# A nanobody against a PadR family regulator

The starting nanobody covers a pair of strands and their connecting loop, plus the edge of a nearby helix, on a PadR family transcriptional regulator from Micromonosporaceae. All structures and outcomes here are computed, and binding has not been measured.

Target: MARVTSRRALTEHEYLILASMLTEPLHGYGIIQQVRALSDGVISLSPGTLYKALDRMLDDGWIQISSEEIVSGRLRRNYRLTATGKAVFAAEAQRRSTMEKAVRRIARRPALGESL

Starting nanobody: QVQLVESGGGPVEAGGSLRLSCAASGRTSHILVIAWFRQAPGKEREFLSVLGWALGGTSIADSVKGRFTMSRDPAKITVYLQMNGLKPEDTAVYYCAAITSYLGVDVTSPSSYDDWGQGTQVTVSS

Modelled complex:
Amino acid sequence: MARVTSRRALTEHEYLILASMLTEPLHGYGIIQQVRALSDGVISLSPGTLYKALDRMLDDGWIQISSEEIVSGRLRRNYRLTATGKAVFAAEAQRRSTMEKAVRRIARRPALGESL
Amino acid sequence: QVQLVESGGGPVEAGGSLRLSCAASGRTSHILVIAWFRQAPGKEREFLSVLGWALGGTSIADSVKGRFTMSRDPAKITVYLQMNGLKPEDTAVYYCAAITSYLGVDVTSPSSYDDWGQGTQVTVSS
Repeated sequence: MARVTSRRALTEHEYLILASMLTEPLHGYGIIQQVRALSDGVISLSPGTLYKALDRMLDDGWIQISSEEIVSGRLRRNYRLTATGKAVFAAEAQRRSTMEKAVRRIARRPALGESL
Repeated sequence: QVQLVESGGGPVEAGGSLRLSCAASGRTSHILVIAWFRQAPGKEREFLSVLGWALGGTSIADSVKGRFTMSRDPAKITVYLQMNGLKPEDTAVYYCAAITSYLGVDVTSPSSYDDWGQGTQVTVSS
């Protein structure tokens, strides 16, 4: 059963993990690669950090397992966003867009930005 | 922590069949895989089969491929090992085991497994 959490800001890891699956399902290594690519190399997920986040997202109903197989002695799961996960991502993307616009206005004030 | 209980073992004649069951309880939502291993007297534990908990993807060891099949009842927290064409060399204690901690491990290695059942004896007579 999916849980609806409070409307809090997502962590960078949460945001980038959701973003990595916007276009297609991915397995864990693919998510790590996409998070790195989306963050221009700045953010690298360890497998442990990734799978803890994926467990929480599964519990919250943001993602689901789309396929599962054993390859070369290792379990491989592909994950996909649910409708809830897409909605969570979209809300956070909007929040960040609004914040970025506000920050840009402050950063570009020529005469008055110094007082703050 | 997951508790695992095997059942269905016993004596069987060569060429016969048995179906082993492994009932899981406890924190079963945290299971990543369940596997069957066996241990013959004086030997190390041998990997037989593994099943992915979410969607039931399986892999089976070459030594028993074509004779053994692993499955799960999705309505129950139980996995099965169907063993056909049994031979005296299949005589062993059969164990189920679960990984709950981490996906990046070798699922064919006994050292990767967090929880083990007590085992069920299978004895194949000629």

Numbering runs sequentially along each chain, without an antibody scheme. Initially, the binder's CDR2 lies along target I65, S67, E68 and I70, CDR1 touches target L75, and CDR3 meets target Y51, G73, R74 and L75. Mutations always refer to the binder.

## L55D+V107Y

In CDR2, L55 packs against target I65, S67 and E68. In CDR3, V107 pairs its backbone with target G73. On a quick pass, the prediction is that these mutations hurt binding badly. No reliable pose emerges. Aspartate may repel target E68, or tyrosine may crowd the loop, and the starting design stays.

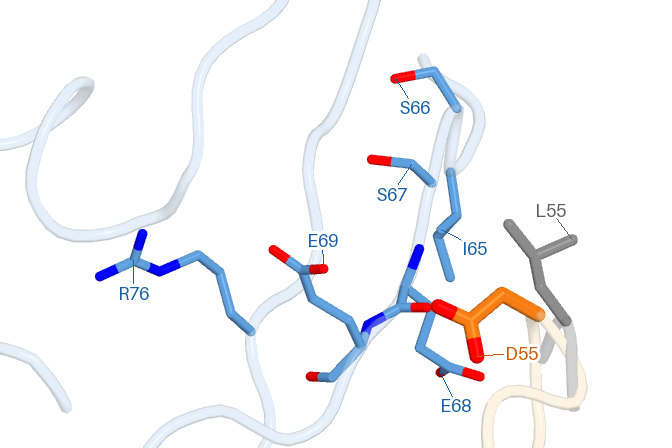
L55D overlaid on the earlier pose near target I65, S67 and E68, with the old side chain gray, the new one orange and target residues blue. Dashes in these pictures mark polar contacts in a single prediction; the text goes by what most predictions agree on, which may be fewer bonds.

## Y102G+L103I

In CDR3, Y102 has no steady contact, while L103 rests against target Y51 and L75. Basically, the pair pushes predicted binding upward, and becomes the running best. I103 reaches target G28, Y29, P47 and Y51. Binder I31 and L32 gain backbone hydrogen bonds to target R77, as does T100 to target Y51. Glycine's flexibility may let isoleucine settle among the helices, though the effects are not separated.

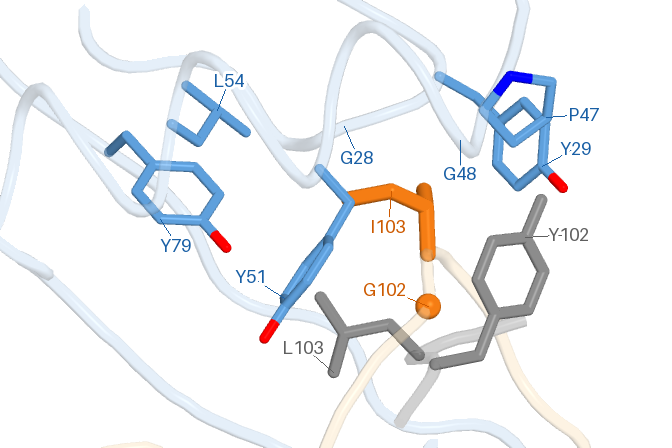
Y102G+L103I with target G28, Y29, P47 and Y51.

## L55K+D106L

L55 lies against target S67 and E68, and CDR3's D106 grazes target G73 and R74. This variant is classed as strongly affinity-reducing in the prediction, with no dependable pose. Losing a polar group beside target R74 could be costly, but either mutation might be responsible.

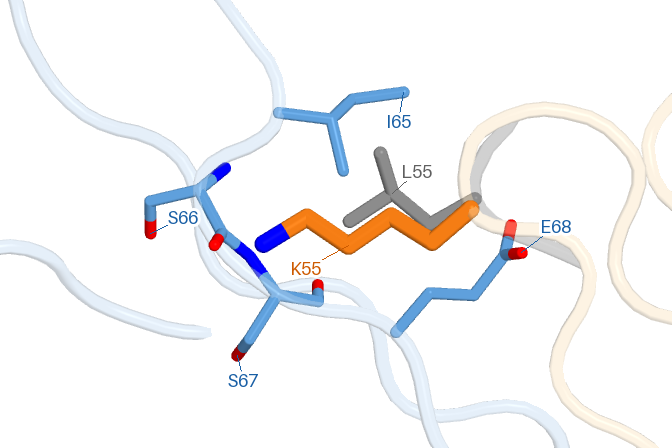
L55K overlaid on the earlier pose near target S67 and E68.

## V105P+V107R

These CDR3 valines pair their backbones with target L75 and G73, respectively. If both are replaced, the binder is expected to bind much worse, and it cannot be placed confidently. Proline lacks an amide hydrogen and may disrupt the pairing, while arginine brings positive charge near target R74.

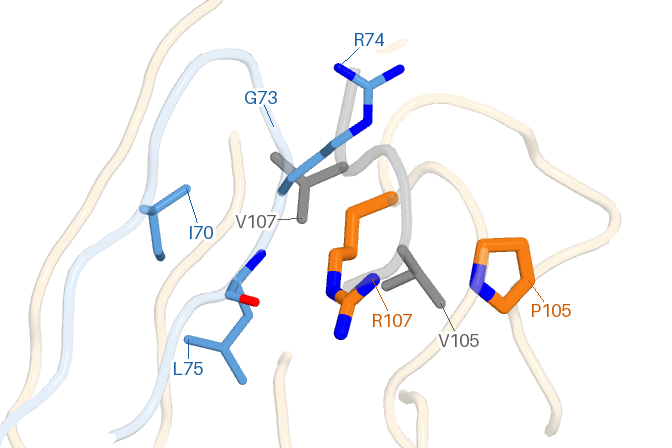
V105P+V107R with target G73, R74 and L75.

## G102E+I103L

G102 brushes target Y51, and I103 contacts target G28, Y29, P47 and Y51. The modelled interaction loses strength against the running best. E102 finds no steady partner, L103 returns to target Y51 and L75, and the hydrogen bonds from binder I31 and T100 disappear. The reach toward the helices seems to need glycine, isoleucine or both.

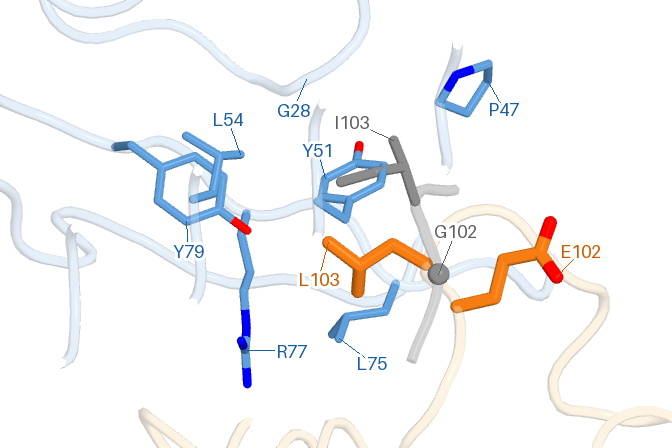
G102E+I103L with target P47, Y51 and L75.

## G104D

G104, in CDR3, hydrogen-bonds through its backbone to target R74. At first look, G104D helps predicted binding, and it is carried forward. D104 keeps that bond, packs against target Y29 and hydrogen-bonds to its backbone, while binder V105 gains packing with target L75. The carboxylate probably supplies an anchor that glycine cannot.

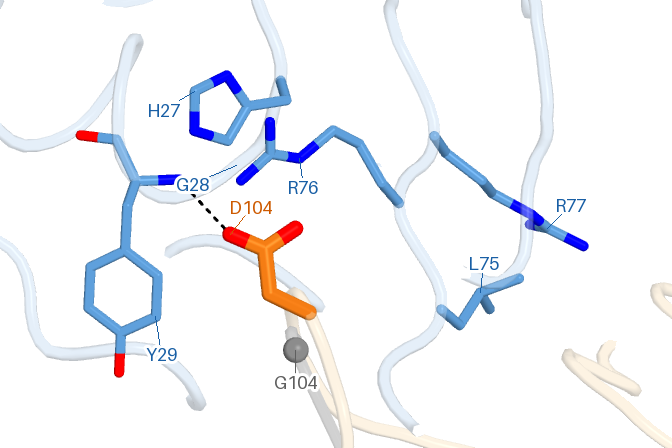
G104D with target H27, G28 and Y29.

## L55K+G56L

L55 contacts target S67 and E68, and its neighbor G56 skims target E68. Basically, computed binding goes nowhere, so the running best stays. K55 keeps leucine's contacts and adds target I65, L56 hardly engages, and binder I31 loses its bond to target R77. Lysine's tolerance here points to D106L as the earlier problem, although the backgrounds differ.

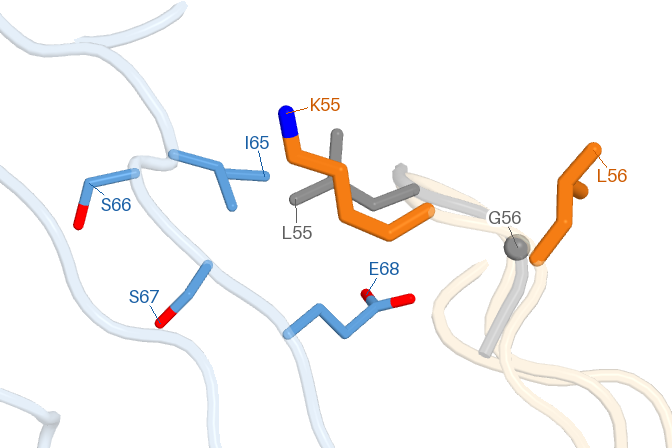
L55K+G56L with target I65, S67 and E68.

## G52Y+G102I

G52, in CDR2, sits lightly against target E68 and I70, as G102 does against target Y51. The prediction classes this variant as strongly affinity-reducing and gives no trustworthy pose. Either glycine may occupy a spot too tight for a bulky side chain.

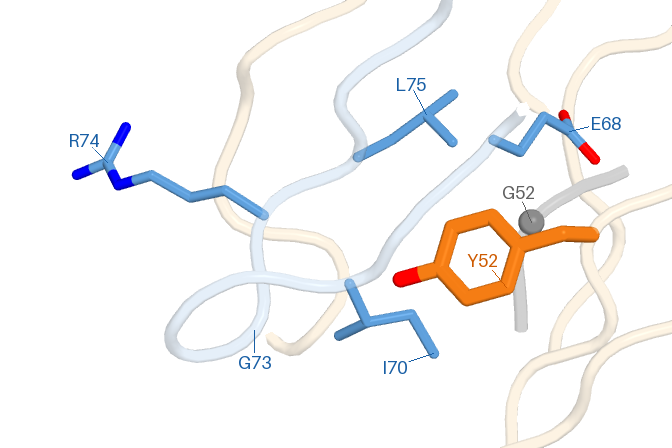
G52Y with target E68, I70 and L75.

## T58V+I103P

T58, in CDR2, grazes target I70, while I103 nestles among target G28, P47, L50 and Y51. With these mutations, the binder is expected to bind far worse. V58 has no steady contact, P103 keeps only target Y51, and hydrogen bonds from binder H30 and I31 to target D55 and R77 vanish. Proline is probably too short and rigid for this pocket, though T58V may contribute.

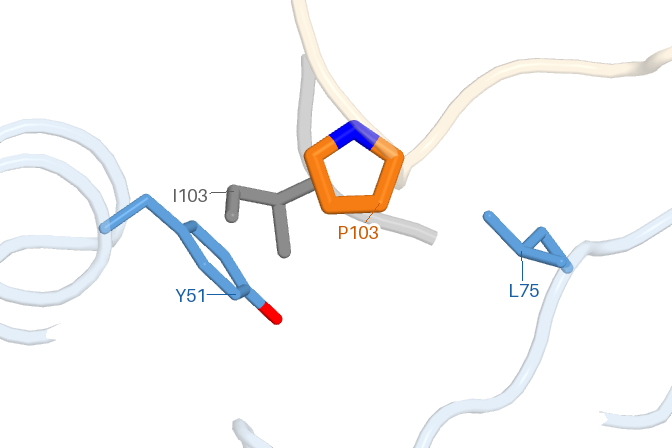
I103P with target Y51 and L75, the old binder overlaid on the new pose.

## G52A+G102R

G52 has only faint contact with target E68 and I70, and G102 with target Y51. The predicted interaction loses much of the running best's strength. A52 packs against target E68 and I103 gains target L75, but R102 finds no steady partner, and binder H30, I31 and T100 lose their hydrogen bonds. A side chain at 102 may be displacing CDR3, although alanine is not cleared.

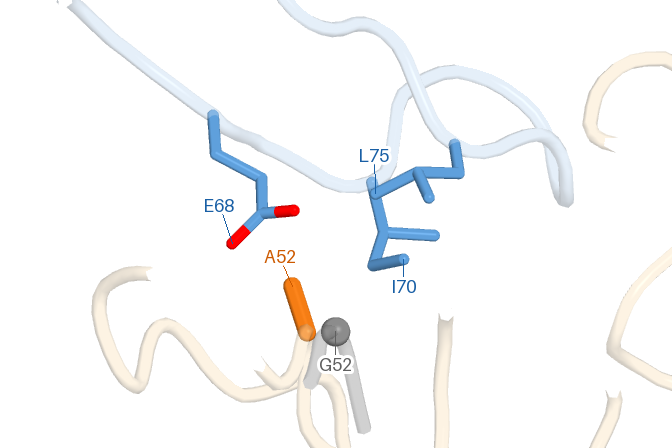
G52A with target E68, I70 and L75.

## D106S

D106 lies at the fringe of target G73 and R74. On a quick pass, D106S seems binding-neutral in the prediction, and it is not kept. Serine makes the same light contact, suggesting that aspartate's charge adds little here.

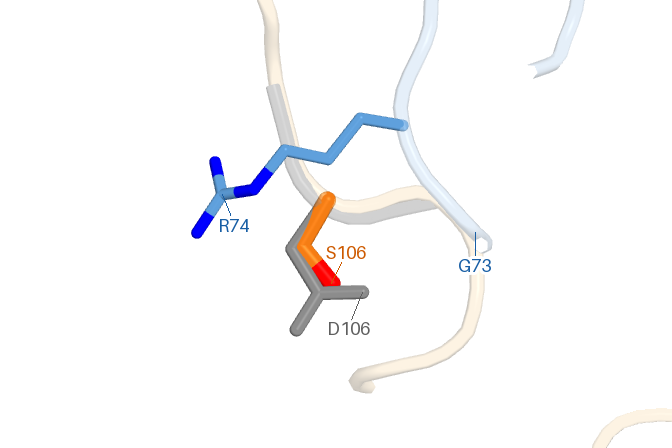
D106S with target G73 and R74.

## L55S+D106E

L55 rests against target S67 and E68, and D106 brushes target G73 and R74. Basically, this pair pushes modelled binding upward, making a new running best. S55 adds a side-chain hydrogen bond to target E68, and E106 packs against target R74. Binder A54 gains packing with target E68, while V107 loses target L75. Serine's hydroxyl and glutamate's longer reach are both plausible contributors.

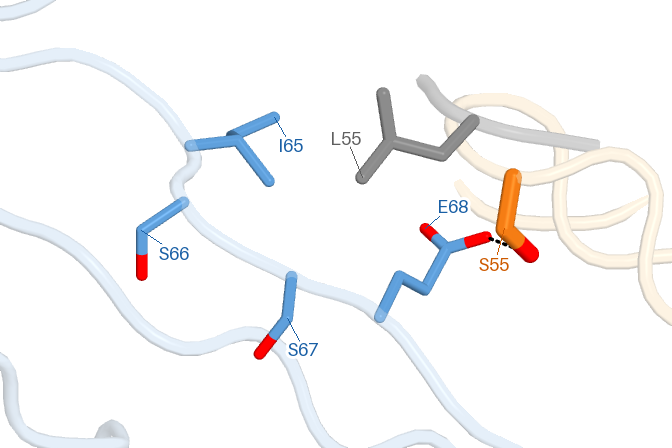
L55S with target I65, S67 and E68.

## G102V

G102 only grazes target Y51. Computed classification: strongly affinity-reducing. No credible pose remains. This lone mutation shows that glycine matters in this background despite its scant contact, probably because the loop needs its small size or backbone freedom.

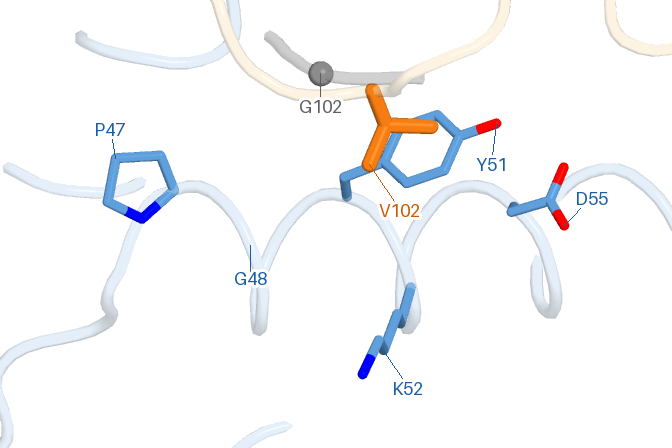
G102V overlaid on the earlier pose near target P47, G48 and Y51.

## G56N+E106K

G56 skims target E68, and E106 lies against target R74. If both mutations are made, predicted binding is much worse. N56 has no steady contact, and K106 still packs against target R74. Binder V107 regains target L75, but I103 loses target P47. Repulsion between lysine and arginine may shift CDR3, though G56N could share the blame.

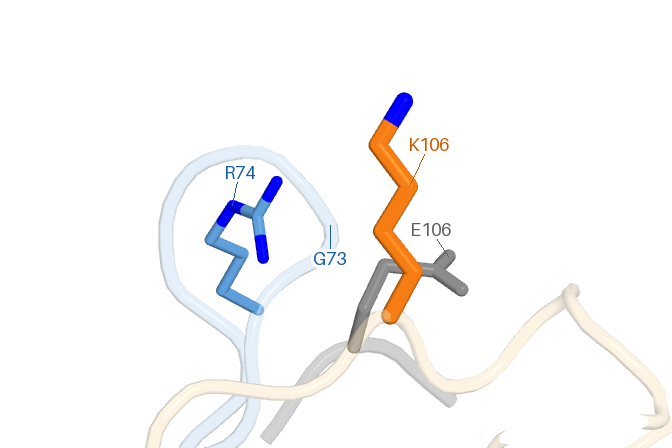
E106K with target G73 and R74, the old binder overlaid on the new pose.

## V33A+I103Y

V33, in CDR1, contacts target L75, and I103 fills the space among target G28, I32, P47, L50 and Y51. The modelled interaction is far weaker than that of the running best, with no reliable pose. Alanine may leave a gap over target L75, and tyrosine may overfill the pocket.

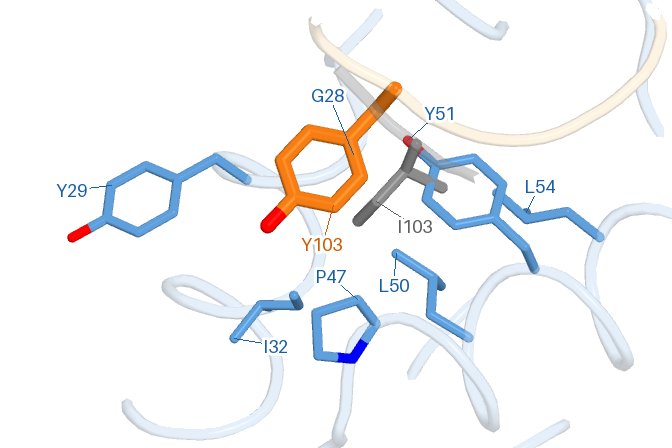
I103Y with target G28, I32, P47, L50 and Y51.

## L32I

Binder L32, in CDR1, lightly touches target E68, L75 and R77. At first look, L32I hurts predicted binding badly. The pose shifts, the isoleucine packs against target I65, L75 and R77, and binder R27 forms a salt bridge with target D59. However, binder I31 loses its bond to target R77, and A54 and S55 lose packing with target E68. Branching nearer the backbone may force a poorer seating that the new contacts cannot offset.

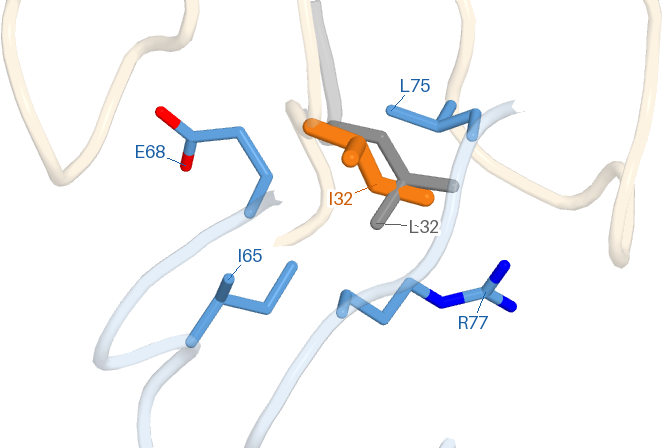
L32I with target I65, L75 and R77, the old binder overlaid on the new pose.

## What this target wants from a binder

The best design combines L55S, Y102G, L103I, G104D and D106E. It has a confidently modelled interface and is predicted to bind far better than the start.

Final nanobody: QVQLVESGGGPVEAGGSLRLSCAASGRTSHILVIAWFRQAPGKEREFLSVLGWASGGTSIADSVKGRFTMSRDPAKITVYLQMNGLKPEDTAVYYCAAITSGIDVEVTSPSSYDDWGQGTQVTVSS

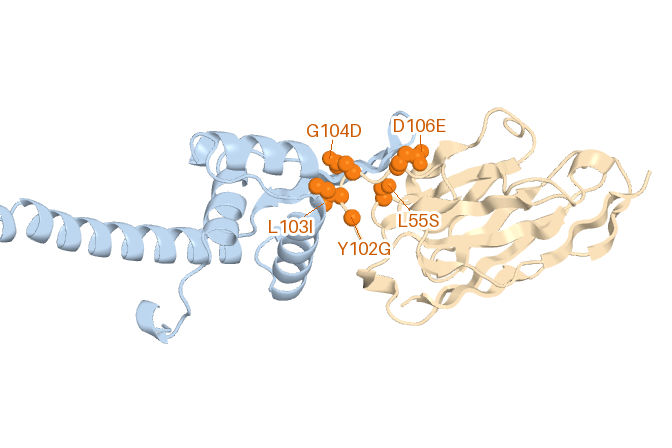
The final complex, with the target pale blue, the binder pale orange and the changed side chains as orange spheres.

The predictions favor a CDR3 that spans the helices and strands. Glycine at 102 accompanies isoleucine at 103, which fits the largely hydrophobic pocket of target G28, I32, P47, L50 and Y51. Aspartate at 104 hydrogen-bonds to target H27 and the backbone of target Y29. Valines at 105 and 107 pair their backbones with target L75 and G73. Beside target R74, position 106 suits glutamate and tolerates aspartate or serine.

In CDR2, the predictions favor backbone bonds from positions 53 to 55 to target E68, with serine at 55 adding its hydroxyl. Binder V33 and V50 cover target L75 and I70, and leucine at 32 appears to preserve the pose in which binder I31 bonds to target R77.

The clearest things to avoid are valine at 102 and isoleucine at 32. Evidence from paired mutations also argues, less firmly, against other side chains at 102, replacing G52, proline or tyrosine at 103, proline at 105, leucine or lysine at 106, and large residues at 107.